# Side-chain changes in an antibody Fv modelled against an ArsR family regulator

The target was an ArsR family transcriptional regulator from Sphingomonadales, and the sequence used may represent just one domain of it. The site was mostly helical, with some adjoining loop, and mixed hydrophobic side chains with charged ones.

Target sequence: MDQDKAVAALAALAQETRLSVFRLLIKVGPDGMIAGAVADAMDVPPSTMSHHLAKLELAGLVTSWRTSRQIHYAADYAGMQALLTFLMADCCQGDPRACADLLSTIACDAVGEDEGACARSGAK

Starting antibody Fv: VH: EVQLVQSGAEVKKPGSSVKVSCKASGYTSKGYDISWVRQAPGQGLEWMGEIIPVAGKTYYAQKFQGRVTITADESTSTAYMELSSLRSEDTAVYYCARTLDPLDDGLAYWGQGTLVTVSS VL: NFMLTQPHSVSESPGKTVTISCTRSSGSIGGMSVQWYQQRPGSAPTTVIYRDDKRPSGVPDRFSGSIDSSSNSASLTISGLKTEDEADYYCQSAAILIPLLVFGGGTKLTVL

Structure prediction before any mutation:
């Protein structure tokens, strides 16, 4: 991901409704939601939601597909990963321990406290 | 004001199933989660799982995976939790609880609880 | 997954201040919101703090929540203790990467 694409993605997320929609679609997973359900979840008119979903899709943050009568949207996890990778590039400059703590924190939530380095939190 | 009203207390035999209902009133939006939380006598709160009704998406705590089924009927504003293969240690008060907003992790409204007693 | 550890019990006199801790075993306490619930005997839980430090309508301002990143803990503070504050208190947070809510073990508050 280059800087122009990162700026476009951040601009697409810099609105309360679009940020909430993106986070909801991340939570729901790859099966996604129909467009009407997204509008209902955010309590906004369908035409307003279509505009927001279009902006998110143009920025590479969501994908869409059609089944017989409905349009489905899901988060683009590859797009999210690319944006996060761009933002975190060089994050450990000067002090690897600060960056290692952040990454260790995120990884331990994913694998649980009983695995690997996460199992060593012992002392009170 | 959102109110959650649960079905009444139940007495069950080991090996059977129970289905608890949770009817909501006063809804203003459809963007919320319904969680089920249980509390054994004298014990703490234990999260069992959740549903996002508008998406039809469910998530279960690993401990209950395979024994619990959470469903929702949007037309009646009612969620259900079914727990199968009941054992005496499943004796508890079962609560439904819901979030305020689509992305809240906090359980803003709680049902009154449903006592399920599993005894031979 | 992670655990939230609370003291089993705390006690304090009416009019005084009590603080109940909630320590997260892995992951940053500040990464996800922390809620606090009050449960009186025979009653359903009710929310006294949400999103770390916010009070629902109807909850007195003598209830406050805070986060301490250095000890990886959250705290519920109740000032001006009243006998009606005697209850069980639970903290709750969520996993960052998976849909999982976790409750603390609960703290029995006794007002002597």
């Amino acid at each position: 991901m280059d800087q122009d694409k990162a700026v476009a993605a951040l601009a697409a997320l810099a609105q309360e409704t679009r940020l909430s929609v993106f986070r909801l679609l991340i939570k729901v997973g790859p099966d996604g939601m129909i467009a009407g359900a997204v509008a209902d979840a955010m309590d906004v008119p369908p035409s307003t939601m279509s505009h927001h979903l279009a902006k998110l899709e143009l920025a590479g943050l969501v994908t869409s597909w059609r089944t017989s009568r409905q349009i489905h949207y899901a988060a683009d996890y590859a797009g999210m990963q690319a944006l996060l990778t761009f933002l975190m590039a060089d994050c450990c400059q000067g002090d690897p321990r600060a960056c290692a703590d952040l990454l260790s924190t995120i990884a331990c939530d994913a694998v649980g406290e009983d695995e690997g380095a996460c199992a060593r939190s012992g002392a009170k | 004001e959102v109110q959650l009203v649960q079905s009444g207390a139940e007495v069950k035999k080991p090996g059977s199933s129970v289905k608890v209902s949770c009817k909501a009133s006063g809804y203003t939006s459809k963007g919320y989660d319904i969680s089920w939380v249980r509390q054994a006598p004298g014990q703490g709160l234990e999260w069992m799982g959740e549903i996002i009704p508008v998406a039809g998406k469910t998530y279960y705590a690993q401990k209950f995976q395979g024994r619990v089924t959470i469903t929702a009927d949007e037309s009646t504003s009612t969620a259900y939790m079914e727990l199968s293969s009941l054992r005496s240690e499943d004796t508890a008060v079962y609560y439904c609880a819901r979030t305020l907003d689509p992305l809240d992790d906090g359980l803003a409204y709680w049902g009154q609880g449903t006592l399920v007693t599993v005894s031979s | 997954n992670f655990m939230l550890t609370q003291p089993h019990s705390v006690s304090e006199s009416p009019g005084k201040t009590v603080t109940i801790s909630c320590t997260r075993s892995s992951g940053s306490i500040g990464g996800m919101s922390v809620q606090w619930y009050q449960q009186r005997p025979g009653s359903a839980p009710t929310t006294v703090i949400y999103r770390d430090d916010k009070r629902p309508s109807g909850v007195p301002d003598r209830f406050s929540g805070s986060i301490d990143s250095s000890s990886n803990s959250a705290s519920l503070t109740i000032s001006g203790l009243k006998t009606e504050d005697e209850a069980d208190y639970y903290c709750q947070s969520a996993a960052i990467l998976i849909p999982l809510l976790v409750f603390g073990g609960g703290t029995k508050l006794t007002v002597l």

All structures and effects here are computational: a prediction of the interface, not an assay, decided each outcome. Numbering runs sequentially along each chain and follows no antibody scheme.

In the starting model, heavy D33 and E50 formed salt bridges with target K27, while heavy I52 lay against that lysine and heavy Y59 hydrogen-bonded to its backbone. Heavy K30, V54 and A55 rested on target D40, A37 and M33, respectively, and heavy K57 paired with target D31. Heavy L103 covered target S20, R23 and L24. Light L97 met target I106, and light R24 formed a salt bridge with target D109.

## 1. Light I96→V

Shortening this CDR-L3 isoleucine to valine was predicted to be harmless, and the starting design remained the current lead. The isoleucine had only grazed target D109, whereas the valine lay against it and made a backbone hydrogen bond to it. The Fv shifted, and the backbones of light N1 and target C108 also became hydrogen-bonded. These added contacts brought no clear advantage.

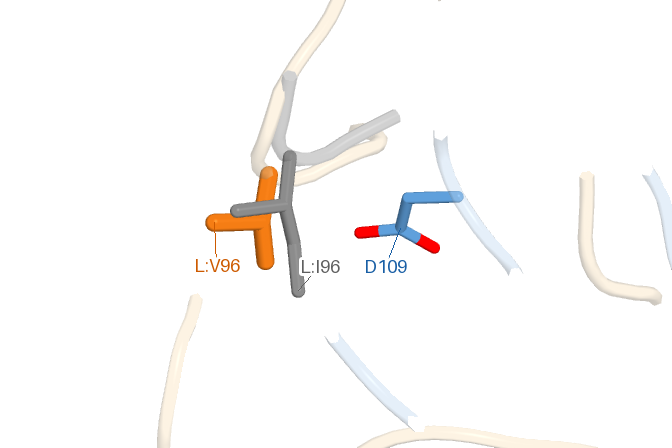
Light I96→V is shown beside target D109, with the old side chain in gray, the new one in orange and the target in blue. Dashes in these pictures mark polar contacts in a single prediction; the text goes by what most predictions agree on, which may be fewer bonds.

## 2. Heavy D33→T

Threonine at this CDR-H1 position was predicted to be helpful, and the design became the current lead. The aspartate's salt bridge with target K27 gave way to a glancing contact. The Fv settled differently, however, bringing heavy V54 against target A41 and heavy P102 against target L24. A charged group pays a price for leaving water, so the new hydrophobic packing may have been worth more than the ion pair.

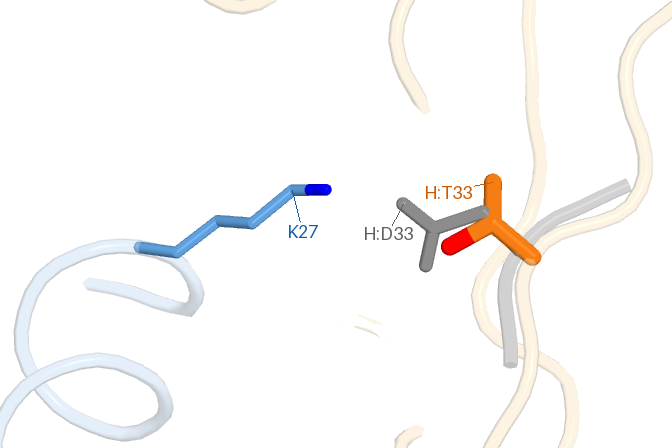
Heavy D33→T is shown with target K27.

## 3. Heavy L103→V

This CDR-H3 mutation was predicted to be harmless but was not kept. Leucine had spanned target S20, R23 and L24, while the shorter valine reached only R23. Heavy P102 also lost its backbone hydrogen bond to target K27. The full reach of leucine was apparently dispensable, at least with another hydrophobic residue in its place.

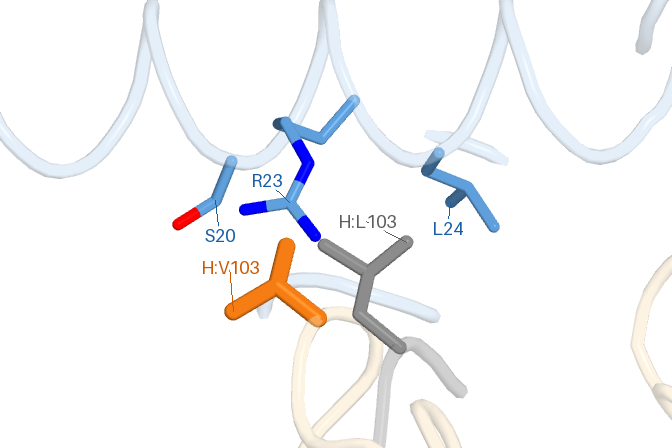
Heavy L103→V is shown with target S20, R23 and L24.

## 4. Heavy V54→Y

A tyrosine here in CDR-H2 was predicted to be harmful, so the current lead stood. Valine had fitted against target A37 and A41, and the ring instead contacted target L24, M33 and A41. The backbones of heavy G31 and target A41 formed a hydrogen bond, and light N1 and L97 met target E113 and D109, respectively. But heavy K30 lost its packing and salt bridge with target D40, and heavy P102 left target L24. The ring was probably too bulky to fit without disturbing its neighbours.

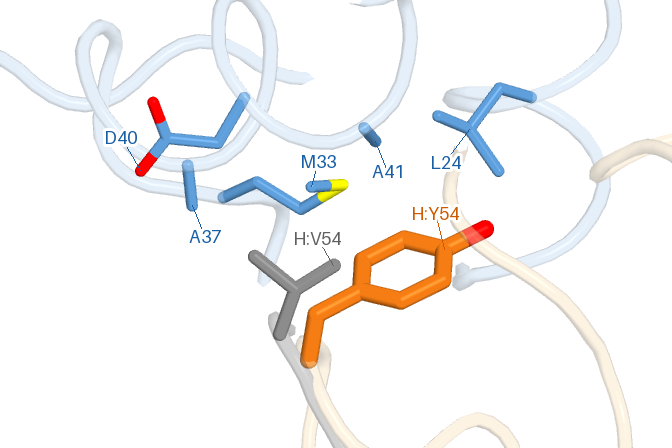
Heavy V54→Y appears among target L24, M33, A37, D40 and A41.

## 5. Light S26→F

Replacing this CDR-L1 serine with phenylalanine was predicted to be neutral, and serine stayed. The serine had touched target E113, while the phenylalanine lay against target C108 and D109. Exchanging one contact surface for another seemed to be an even trade.

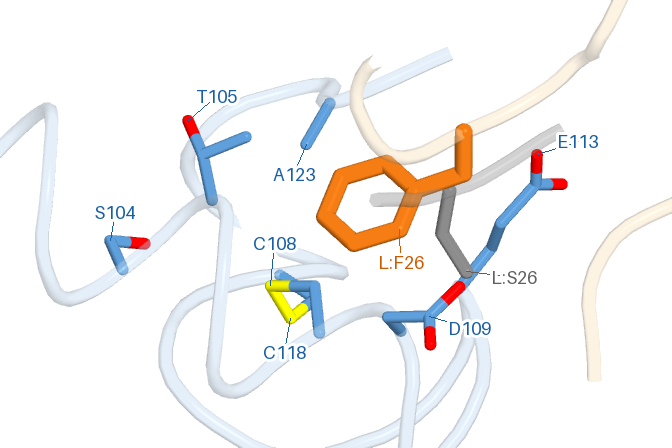
Light S26→F is shown with target residues including C108, D109 and E113.

## 6. Light P99→V

This CDR-L3 mutation was predicted to be helpful and joined heavy D33→T in the current lead. Proline had made no consistent contact with the target, but valine reached target K27. Lysine carries a long hydrocarbon stem beneath its charge, which makes it a reasonable partner for a small hydrophobic side chain. That packing plausibly explained the gain, although freeing the backbone from proline could also have contributed.

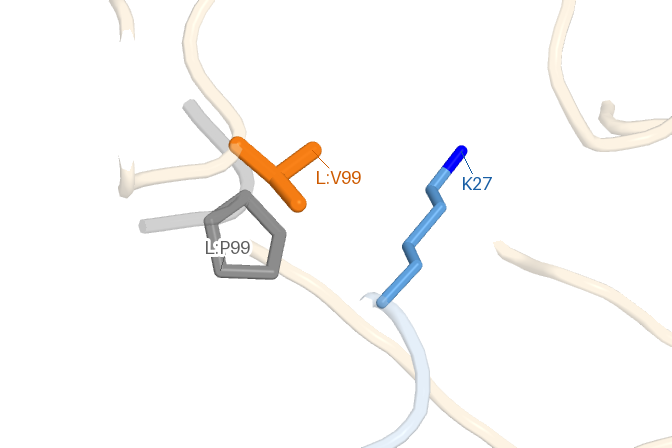
Light P99→V is shown beside target K27.

## 7. Light L97→V

Valine at this nearby CDR-L3 position was predicted to be harmless, leaving the current lead unchanged. Leucine had rested on target I106 and A110, and valine preserved those contacts while adding target D109. Either aliphatic side chain appeared adequate for this patch.

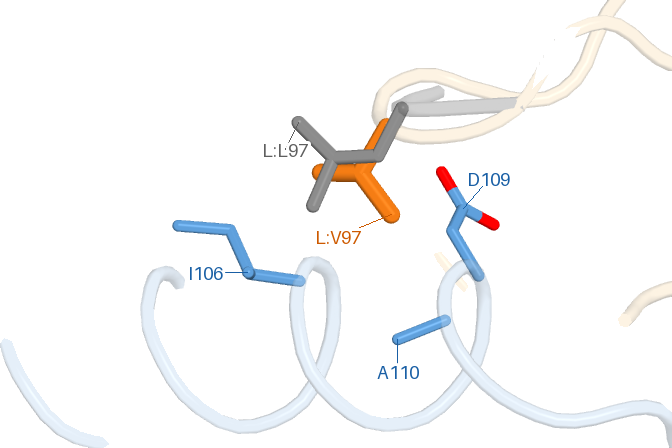
Light L97→V appears with target I106, D109 and A110.

## 8. Light I98→P

Introducing proline here in CDR-L3 was predicted to be harmful, and the design was set aside. Isoleucine had only brushed target D109 and A110, and proline made no lasting contact. The larger changes were indirect. The Fv moved, target D109 lost its salt bridge with light R24 and its hydrogen bond with the light I96 backbone, and light L97 came off target I106. Proline restricts backbone angles and lacks an amide hydrogen, so it probably distorted the loop.

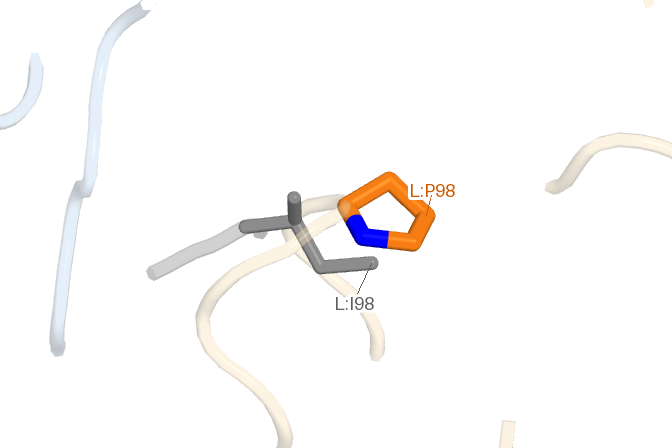
Light I98→P is shown with the old binder overlaid on the new pose and no target residue near enough to draw.

## 9. Light A95→Y

Despite the added bulk in CDR-L3, tyrosine was predicted to be harmless, though it was not carried forward. It turned alanine's marginal contact with target D109 into fuller packing. There seemed to be room for a ring, but little to gain from laying it against this aspartate.

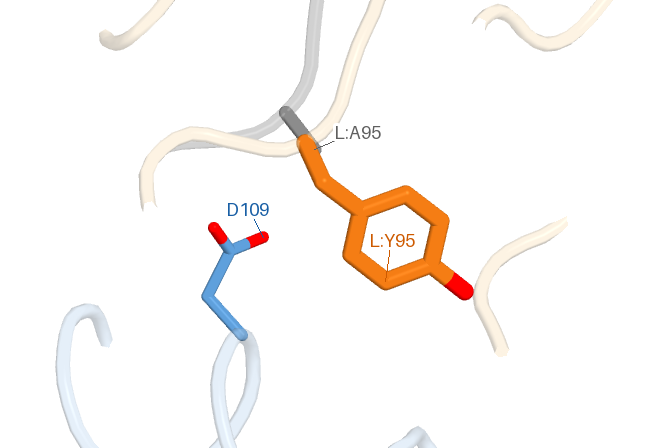
Light A95→Y is shown next to target D109.

## 10. Heavy G31→L

Leucine in place of this CDR-H1 glycine was predicted to be very harmful and was rejected. Glycine had just skimmed target D40 and A41, and leucine found no stable partner. Heavy K30 exchanged its packing on target D40 for a hydrogen bond to that residue's backbone and a salt bridge with target D43, which also hydrogen-bonded to heavy Y32. Meanwhile, heavy V54 lost target A37 and heavy P102 lost target L24. Accommodating a side chain apparently cost packing that the new polar contacts could not replace.

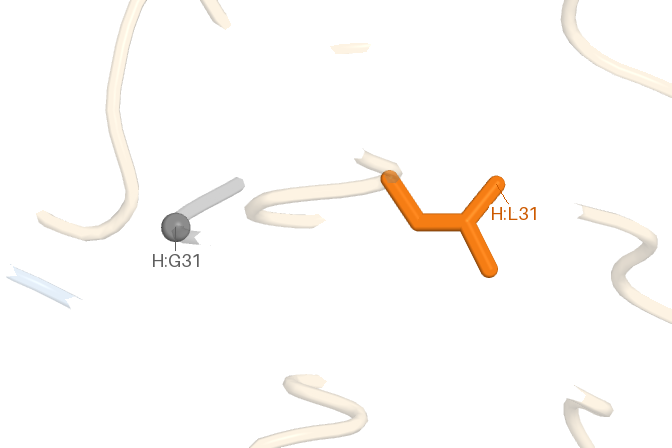
Heavy G31→L is shown with the old binder superimposed on the new pose and no target residue within drawing range.

## 11. Heavy V54→G

Removing this CDR-H2 side chain was predicted to be strongly harmful, so valine stayed. Its packing against target A37 and A41 dwindled to faint contacts with target M33 and A37. Heavy A55 gained contact with target V28, but heavy K57 lost its hydrogen bond to that residue's backbone. The salt bridge from heavy K30 to target D40 and the packing of heavy Y59 on target K27 also disappeared. The valine probably helped seat the surrounding loops.

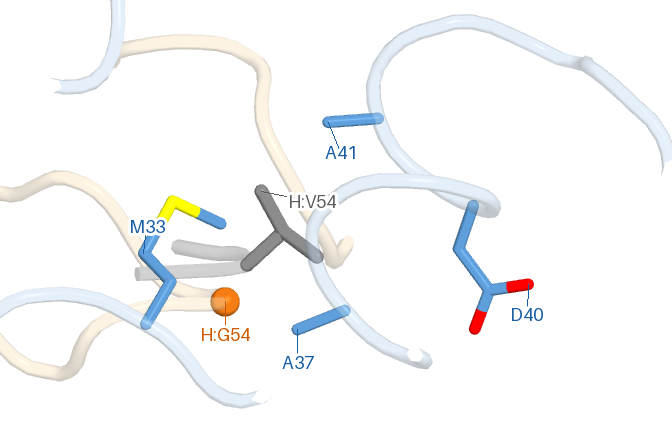
Heavy V54→G appears with target M33, A37, D40 and A41.

## 12. Heavy L103→E

Glutamate at this CDR-H3 position was predicted to be harmful and was dropped. Like leucine, it covered target S20, R23 and L24, and it added a hydrogen bond to S20. Heavy G31 and Y59 gained hydrogen bonds to the backbones of target A41 and V28, respectively, and heavy K57 paired with target D31. However, heavy K30 lost its hold on target D40, and heavy Y59 stopped packing against target K27. The carboxylate formed no salt bridge with target R23, so partly burying its charge may have outweighed the gains.

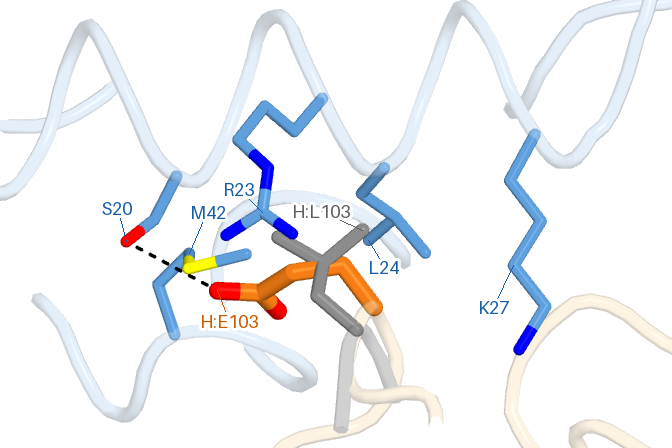
Heavy L103→E is shown among target S20, R23, L24, K27 and M42.

## 13. Heavy G31→E

This CDR-H1 mutation was predicted to be very harmful, and the current lead kept its glycine. Where glycine had scarcely met target D40 and A41, glutamate pressed against target A41 and D43, bringing like charges together. Repulsion from D43 may have contributed, but the similar result with uncharged leucine suggested an underlying problem of space or backbone shape.

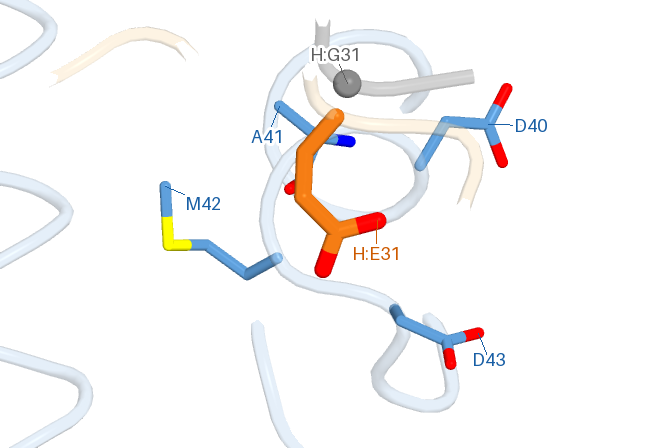
Heavy G31→E is shown with target D40, A41, M42 and D43.

## 14. Heavy V54→A

Trimming the CDR-H2 valine to alanine was predicted to be harmful, and the change was not kept. The remaining methyl group only grazed target M33, A37 and A41, where valine had fitted closely against the alanines. The penalty was smaller than with glycine. Taken with the tyrosine result, this suggested a space suited to a medium-sized hydrophobic side chain.

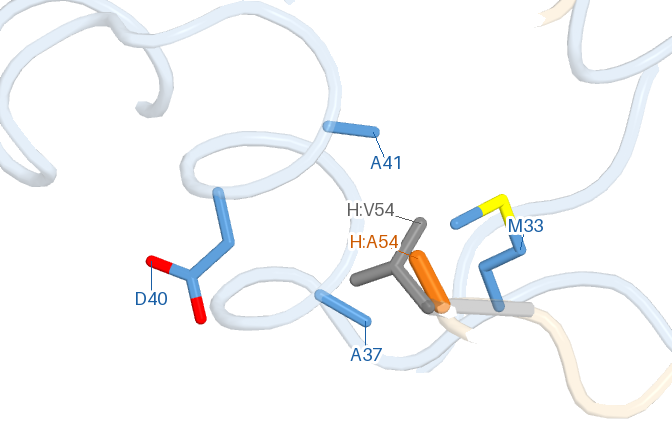
Heavy V54→A is shown beside target M33, A37, D40 and A41.

## 15. Heavy G31→V

Valine at this CDR-H1 position was predicted to be severely harmful and was discarded. It made firmer contact with target A41 than glycine had, but heavy V54 lost its own contact with that alanine. Although heavy A55 reached target V28, heavy K57 lost its hydrogen bond there, and heavy K30 lost its salt bridge with target D40. Leucine, glutamate and valine had all fared badly, which pointed to a need for glycine's small size or backbone freedom.

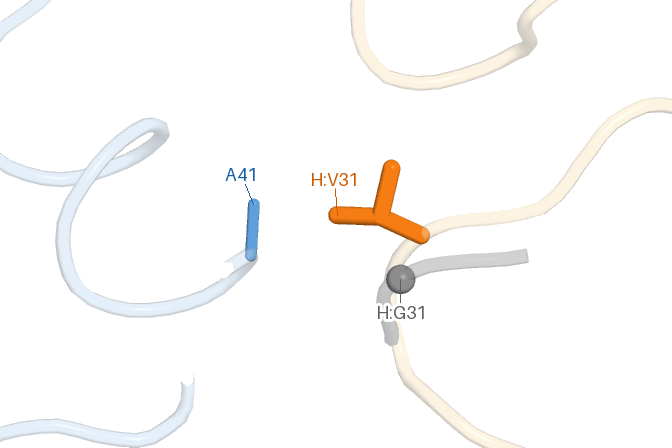
Heavy G31→V appears next to target A41.

## 16. Light M32→R

Arginine in place of this CDR-L1 methionine was predicted to be helpful, making this design the current lead. Neither side chain made persistent contact with the target, although light L97 gained a backbone hydrogen bond to target D109. An effect on CDR-L3, or longer-range attraction to this acidic part of the target, was possible, but direct contacts did not explain the improvement.

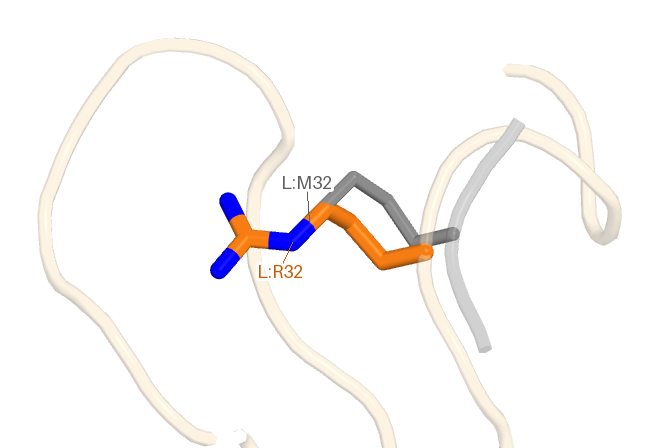
Light M32→R is shown with no target residue close enough to draw.

## The final design

The best design carried heavy D33→T and light M32→R/P99→V. It was predicted to be far better than the start, with moderate confidence in the modelled interface.

Final antibody Fv: VH: EVQLVQSGAEVKKPGSSVKVSCKASGYTSKGYTISWVRQAPGQGLEWMGEIIPVAGKTYYAQKFQGRVTITADESTSTAYMELSSLRSEDTAVYYCARTLDPLDDGLAYWGQGTLVTVSS VL: NFMLTQPHSVSESPGKTVTISCTRSSGSIGGRSVQWYQQRPGSAPTTVIYRDDKRPSGVPDRFSGSIDSSSNSASLTISGLKTEDEADYYCQSAAILIVLLVFGGGTKLTVL

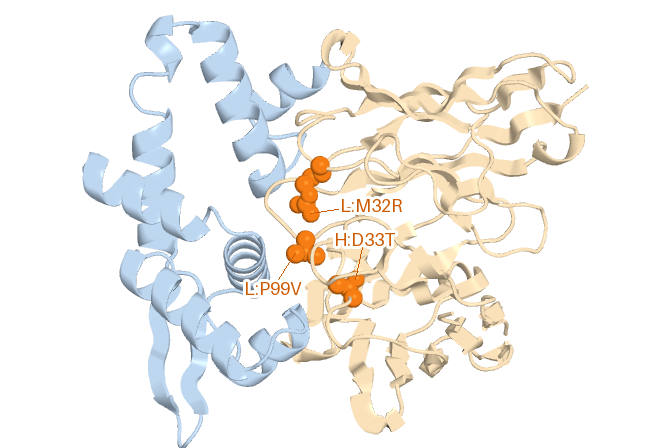
The whole final complex is shown with the target in pale blue, the binder in pale orange and the side chains that differ from the start as orange spheres.

## What this target wants from a binder

The predictions favored surrounding target K27 with a mix of charge and packing. Heavy E50 supplied the salt bridge, heavy I52, heavy Y59 and light V99 lay against the lysine, and the heavy P102 backbone hydrogen-bonded to it. At heavy 33, threonine was preferred to a further acidic partner.

Nearby, the models favored valine at heavy 54 against target A37 and A41, an aliphatic residue at heavy 103 by target R23, and glycine at heavy 31. Contacts from heavy K30 to target D40 and from heavy P102 to target L24 were often lost in poorer designs, though neither heavy residue was itself mutated.

On the light chain, the favored arrangement placed leucine or valine at light 97 against target I106, with light R24 and the CDR-L3 backbone holding target D109. Arginine was preferred to methionine at light 32, even without direct contact.

The predictions argued against adding a side chain at heavy 31, shrinking or greatly enlarging heavy 54, and placing glutamate at heavy 103 or proline at light 98. Aromatic bulk at light 26 or 95 was tolerated but brought no predicted gain.